Student: The target is a bacterial dual OB-containing domain-containing protein, possibly just one domain of it: MDIIVTDLTRFSINDKVCIAGIDVKLKQCIRPLPYIEKATCRKLKILPGAILEGKFSKPKSIDKPHTEDMNYDGLSFKGPCTSEEFESVLKASMYPSINKGFDCKVPAGMKLIPPDDPPSRSIITLKLNPSQIQIVQSSYNPKSLRLNIKDNDGRKYEYLSITDIGFYNLAVSKQKDPNYTDELNRYILSQKEVYLRIGLGRRYKNPNDGRDGFWIQINGIYTFPEFMTEVRTY

The starting design is a 74-residue minibinder: LKDEYTYEETVFNPELLKPGRYNDSVRGTFVRVLALEELEELKKEGKKIFKRSSIRKKVEEALDRVLEKYYREK

The two are predicted to dock like this:
């Protein structure tokens, strides 16, 4: 089975990465488990747009909302897809809004889904105009980029965590340049289309305020006609 | 443009790493990665300074590898 990698996300506490991709035949989202180390990811040339071949099987149990979880036996890099193929799998996984994509109403003013009634999926694609997003730098962690979104249903989300590993690596390299987020947003505004891969994290209770559930995170930010190649590195 | 670069100066220089003849930016990402892997191996072997022409040659060679070896039919 071949998947096109559409999500390459970083964990804050370890050297592992989360991969998700879309099956080229069935257009279904697949999240291979177990997670792999960053070093292995680099050796396998896994970046957004990579075609990976693997033997995928359903795990013994699957907990909502993370129904895309699959065990794998072997992963091999089969080459990069084209930009046309990448956009095609993003379009095949599109939903009109966050609420429609997760088949829920995210509570007003919140950026998590409560744990009591979990959705049946944990990753969606959202197509937005470039003016509907803005990258912002965290005021207390300059390596932590966040995203402001005006969703297609008019709902605003502020300060969403960007878990896309390319943006973390870019922020690390550019954190002393006071203008780099403005340049990045100006680049995005120069593009015709934006696709977001939007995910729900594993259940997490914030120890500071007790908020508990599946937090909305940005697994990928992709622009067309130009793909942000400087973001796509290890 | 400078005549010489360190590895670190090259990594985040998209104009230096852009392939000269194809307009597929997803494949361009992998061209960049392959070229940088070769430069990094040379750095590990002790090479500290890279000529622009040598960097450009590795980018174009990496593009040929992507088109010949890794390209996949729809």
């Amino acid at each position: 089975m071949d998947i096109i990698v559409t999500d390459l996300t970083r964990f804050s506490i370890n050297d592992k990465v989360c991969i998700a991709g879309i099956d080229v035949k069935l257009k279904q989202c697949i999240r291979p488990l177990p997670y792999i180390e960053k070093a292995t990811c680099r050796k396998l040339k896994i970046l957004p747009g990579a075609i990976l071949e693997g033997k995928f099987s359903k795990p013994k149990s699957i907990d909502k909302p993370h129904t895309e979880d699959m065990n794998y036996d072997g992963l091999s890099f089969k080459g990069p897809c084209t930009s046309e193929e990448f956009e095609s799998v993003l379009k095949a996984s599109m939903y009109p809004s966050i609420n429609k994509g997760f088949d829920c109403k995210v509570p007003a003013g919140m950026k998590l889904i409560p744990p009591d009634d979990p959705p049946s999926r944990s990753i969606i694609t959202l197509k937005l105009n470039p003016s509907q997003i803005q990258i912002v730098q965290s005021s207390y962690n300059p390596k932590s980029l966040r995203l402001n979104i005006k969703d297609n249903d008019g709902r605003k989300y502020e300060y969403l965590s960007i878990t896309d590993i390319g943006f973390y690596n870019l922020a690390v390299s550019k954190q002393k340049d006071p203008n780099y987020t403005d340049e990045l947003n100006r680049y995005i505004l120069s593009q015709k289309e934006v696709y977001l891969r939007i995910g729900l994290g594993r259940r997490y209770k914030n120890p500071n305020d007790g908020r508990d559930g599946f937090w909305i995170q940005i697994n990928g930010i992709y622009t067309f006609p130009e793909f942000m190649t400087e973001v796509r590195t290890y | 443009l400078k005549d010489e670069y360190t590895y670190e100066e090259t990594v985040f220089n998209p104009e230096l790493l852009k392939p000269g003849r194809y307009n597929d930016s997803v494949r361009g990402t992998f061209v960049r990665v392959l070229a940088l892997e070769e430069l990094e191996e040379l750095k590990k072997e002790g090479k500290k300074i890279f000529k622009r022409s040598s960097i450009r040659k590795k980018v174009e060679e990496a593009l040929d590898r992507v088109l010949e070896k890794y390209y996949r039919e729809k």

Where do they meet?

Tutor: Binder helix 2 runs from target S83 and F227, across a hydrophobic patch around L47, F77 and P80, to the basic R42 and K45. Binder helix 3 and loop residues flank it. All structures and effects on binding here are computed, not measured.

Student: The first trial changes D to T at position 24 and S to Y at position 25. Both original residues hydrogen-bond to target S83, and S25 also to F227. What happens?

Tutor: Predicted binding is far weaker, with no reliable pose. Tyrosine may be too bulky here, but either mutation could be responsible.

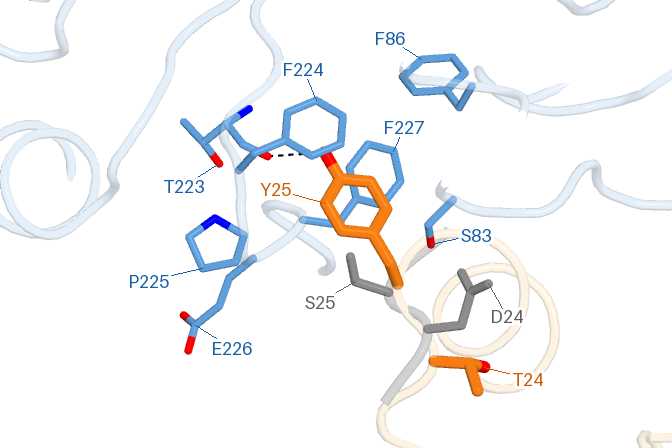
Mutations at binder positions 24 and 25 near target S83 and F227, with old side chains gray, new ones orange and target residues blue. Throughout, dashed lines are the polar contacts of just the one model drawn; the text follows the consensus of the predictions, so the two can differ.

Student: What about F to W at position 12 with D to N at position 24? F12 touches target L170, S173 and T233; D24 meets T82 and S83.

Tutor: The prediction is about level, so the start stays. W12 touches target T229 and T233, while N24 trades S83 for a backbone hydrogen bond with F227, perhaps an even exchange.

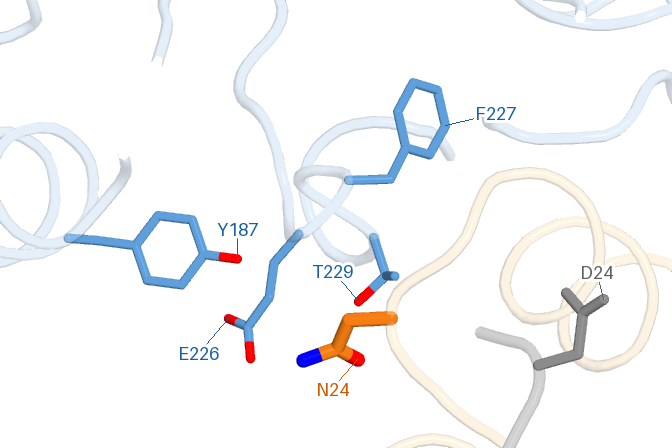
D to N at position 24 near target E226, F227 and T229, with the old binder overlaid on the new pose.

Student: And R to K at position 32 with L to Y at position 34? R32 grazes the target around E230, and L34 touches K45.

Tutor: The pair comes out far behind in the prediction. No dependable pose emerges, so contacts cannot explain why.

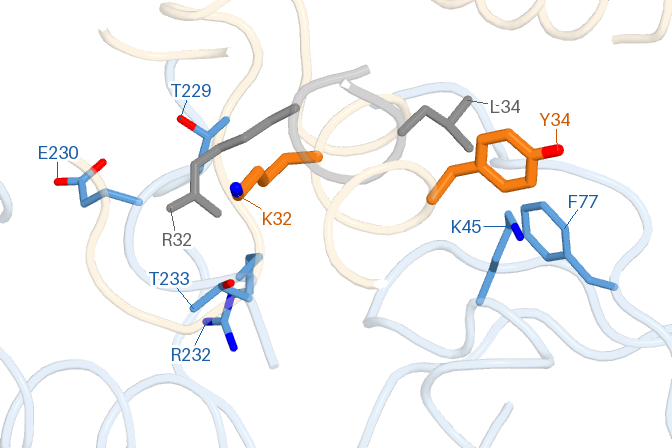
Mutations at positions 32 and 34, overlaid on the earlier pose, near target K45, F77 and E230.

Student: What of R to I at position 27, where arginine rests against target P80?

Tutor: It is predicted to bind much more tightly and becomes the best design so far. I27 touches target P80 and T82, and binder Y71 gains a hydrogen bond to P80's backbone. A compact hydrophobic group probably suits the proline ring better than a flexible, charged one.

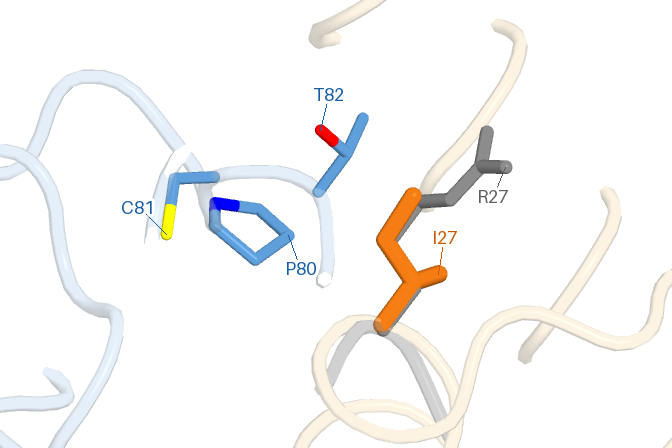
R to I at position 27 beside target P80, C81 and T82.

Student: Keeping I27, how about D to A at position 24 and V to A at position 26? D24 hydrogen-bonds to target S83; V26 nestles among C81, T82, S83, F86 and F227.

Tutor: That is computed to be unfavorable. A24 bonds to target S83 through its backbone alone, and A26 touches only G49 and C81. Lost polar bonding and lost packing may both matter.

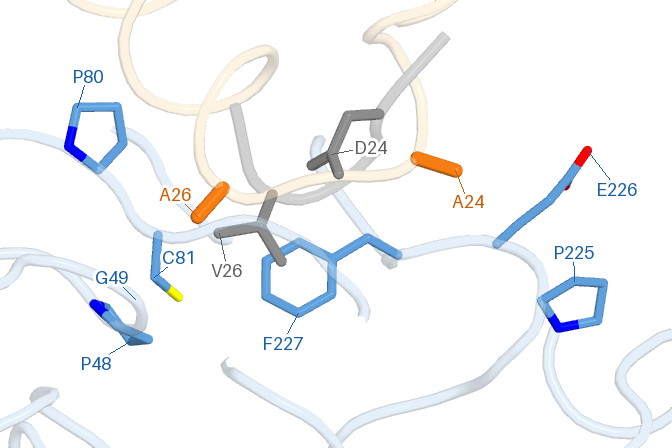
Alanine mutations at positions 24 and 26 near target G49, C81 and F227.

Student: Next is F to D at position 12 with T to E at position 29. F12 now touches target K174, and T29 touches R232.

Tutor: This is a poorer predicted binder, although D12 forms a salt bridge with target K174 and E29 meets L47 and R232. Placing a charge against leucine may be costly.

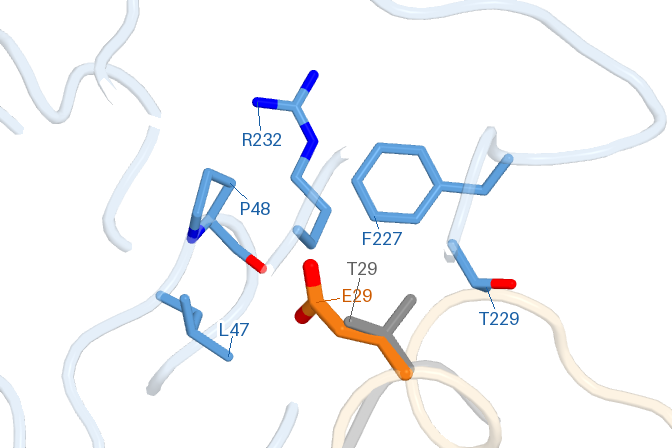
T to E at position 29 near target L47 and R232.

Student: And F to D at position 30? The ring lies against target L47 through A50, F77 and P80.

Tutor: Predicted binding is far weaker, and the pose becomes uncertain. A small, charged side chain probably cannot replace a ring covering that hydrophobic patch.

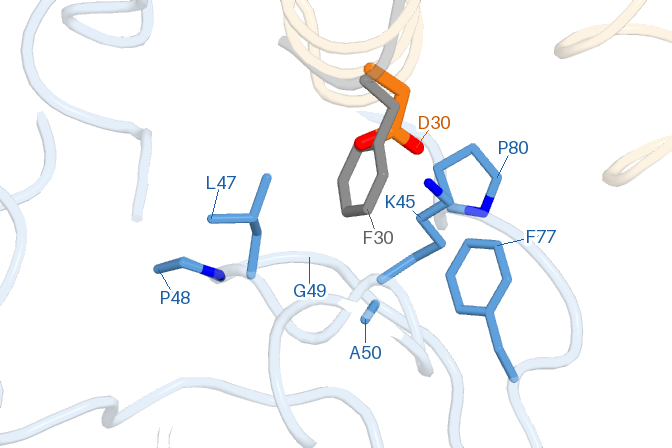
F to D at position 30, overlaid on the earlier pose, near target L47, F77 and P80.

Student: What about T to S at position 29 with L to W at position 34? T29 touches target R232, while L34 now only brushes K45.

Tutor: The pair comes out ahead in the prediction and is carried forward. S29 adds target T229, and W34 spans K45 and F77. The large ring plausibly extends the hydrophobic contact, though neither mutation is tested alone.

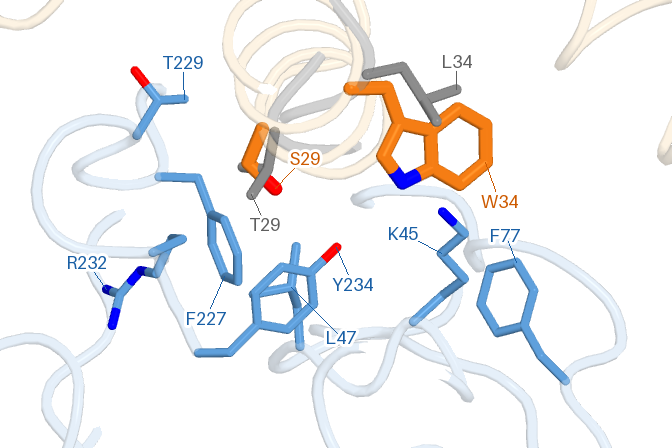
Mutations at positions 29 and 34 near target K45, F77, T229 and R232.

Student: How does V to H at position 26 fare? Valine still sits between target C81, T82, S83, F86 and F227.

Tutor: It is predicted to bind more weakly than the best design so far. H26 reaches target F224 but leaves C81 and T82, and binder S25 loses its backbone bond to S83. Histidine may be too large or polar here.

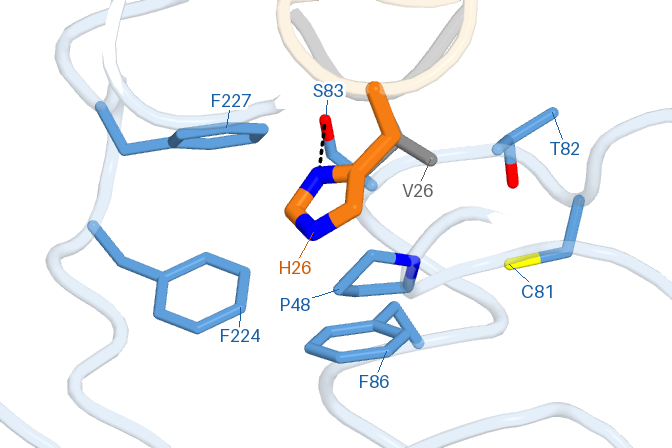
V to H at position 26 among target S83, F86, F224 and F227.

Student: Then S to P at position 29 with F to M at position 30? S29 touches target T229 and R232, and F30 covers the hydrophobic patch.

Tutor: This is computed to be strongly unfavorable. P29 keeps the same neighbors, but M30 retains only target F77 and P80. Reduced coverage could be responsible, as could proline straining the helix.

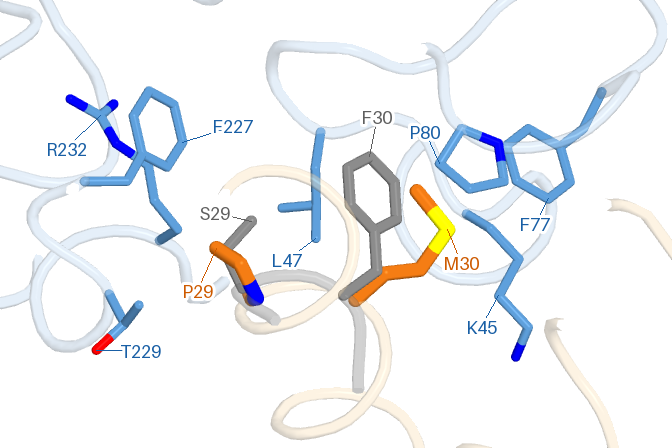
Mutations at positions 29 and 30 near target F77, P80 and R232.

Student: And R to F at position 32 with V to I at position 66? R32 meets target T229 and E230; V66 meets P80.

Tutor: Predicted binding is weaker. F32 adds target T233 and I66 stays on P80, but binder W34 loses target F77, which may outweigh the gains.

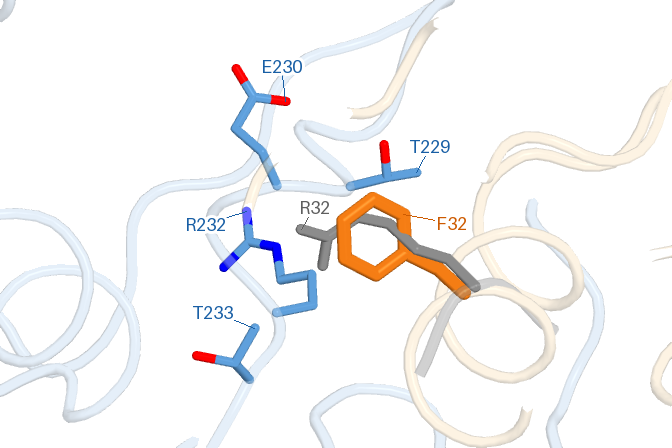
R to F at position 32 near target T229, E230 and T233.

Student: What of K to A at position 69 and E to S at position 73? Neither original residue touches the target consistently.

Tutor: That makes a better predicted binder, and both mutations are kept. S73 meets target K78, while A69 skims F77 through P80. Shorter side chains may let helix 3 settle against this strand, though their separate effects are unknown.

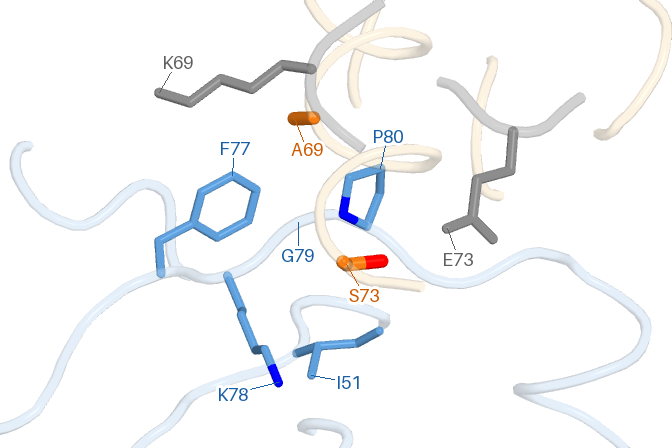
Mutations at positions 69 and 73 near target F77 through P80, with the old binder overlaid on the new pose.

Student: From there, what about D to H at position 24 and V to Y at position 33? D24 bonds to target S83, and V33 touches L47 and Y234.

Tutor: Predicted binding is essentially unchanged, so neither is kept. H24 shifts to target E226 and F227; Y33 retains valine's contacts and hydrogen-bonds to R42's backbone. Those gains may offset lost bonds to S83.

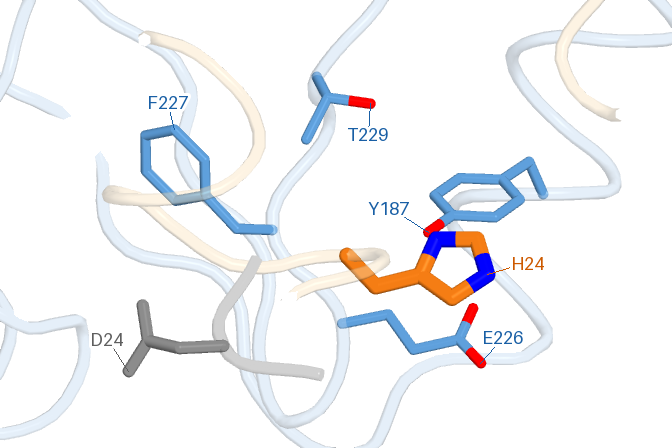
D to H at position 24 near target E226 and F227, with the old binder overlaid on the new pose.

Student: And F to G at position 12 with E to D at position 37? F12 now touches target L170, S173, K174 and E230. E37 forms salt bridges with R42 and K45 and hydrogen-bonds to Y234.

Tutor: The prediction is about even, and the best design so far stands. D37 preserves those polar links. G12 makes no lasting contact, suggesting the ring contributes little.

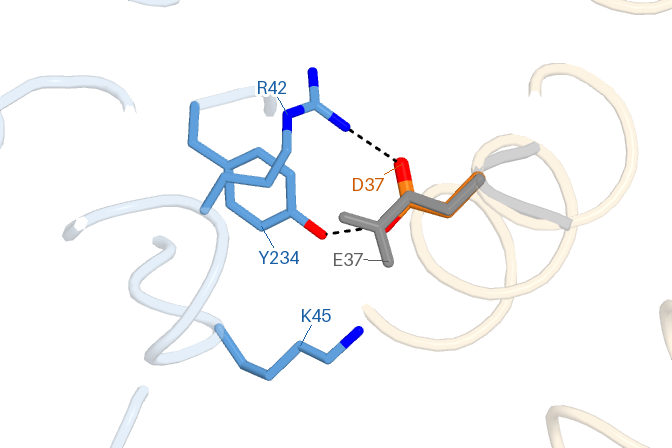
E to D at position 37 near target R42, K45 and Y234.

Student: What about F to E at position 12 alone, starting from those same contacts?

Tutor: Predicted binding holds steady, so F12 stays. E12 forms a salt bridge with target K174, with no evident net benefit.

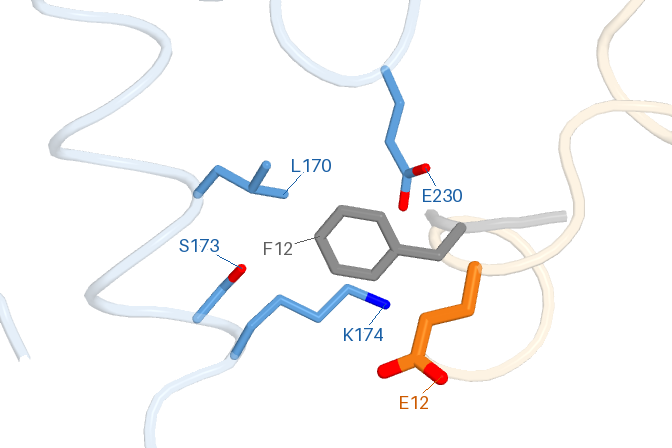
F to E at position 12 near target L170, S173, K174 and E230.

Student: Which design is best overall?

Tutor: The one carrying I27, S29, W34, A69 and S73, predicted to bind far more tightly than the start, with a confidently modelled interface: LKDEYTYEETVFNPELLKPGRYNDSVIGSFVRVWALEELEELKKEGKKIFKRSSIRKKVEEALDRVLEAYYRSK

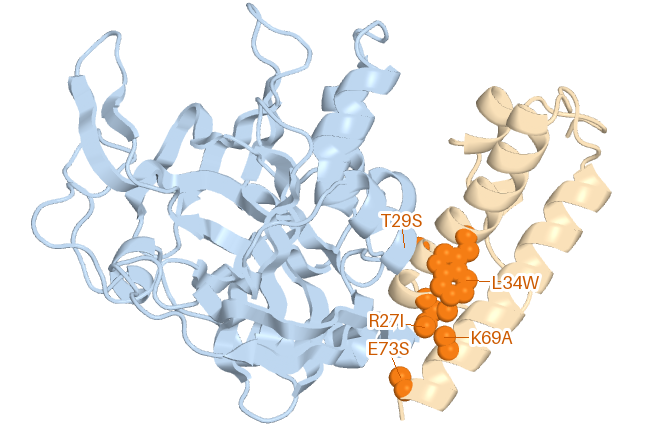
The final complex, with the target pale blue, the binder pale orange and side chains that differ from the start as orange spheres.

Student: So what does this target want from a binder?

Tutor: The predictions favor a hydrophobic core on helix 2: aromatic F30 over target L47, F77 and P80, compact V26 by C81 and F227, and branched I27 on P80. As pairs, they favor small S29 with aromatic W34, and short side chains at binder positions 69 and 73. Around that core, binder D24 and S25 hydrogen-bond to target S83, and acidic residues at positions 37 and 40 face the target's R42 and K45 patch, though no trial isolates their value. Binder position 12 appears tolerant.

The predictions disfavor aspartate at binder position 30, histidine at 26 and arginine at 27. Paired mutations also caution, less specifically, against tyrosine at 25, alanine at 26, proline or glutamate at 29, methionine at 30 and replacing R32.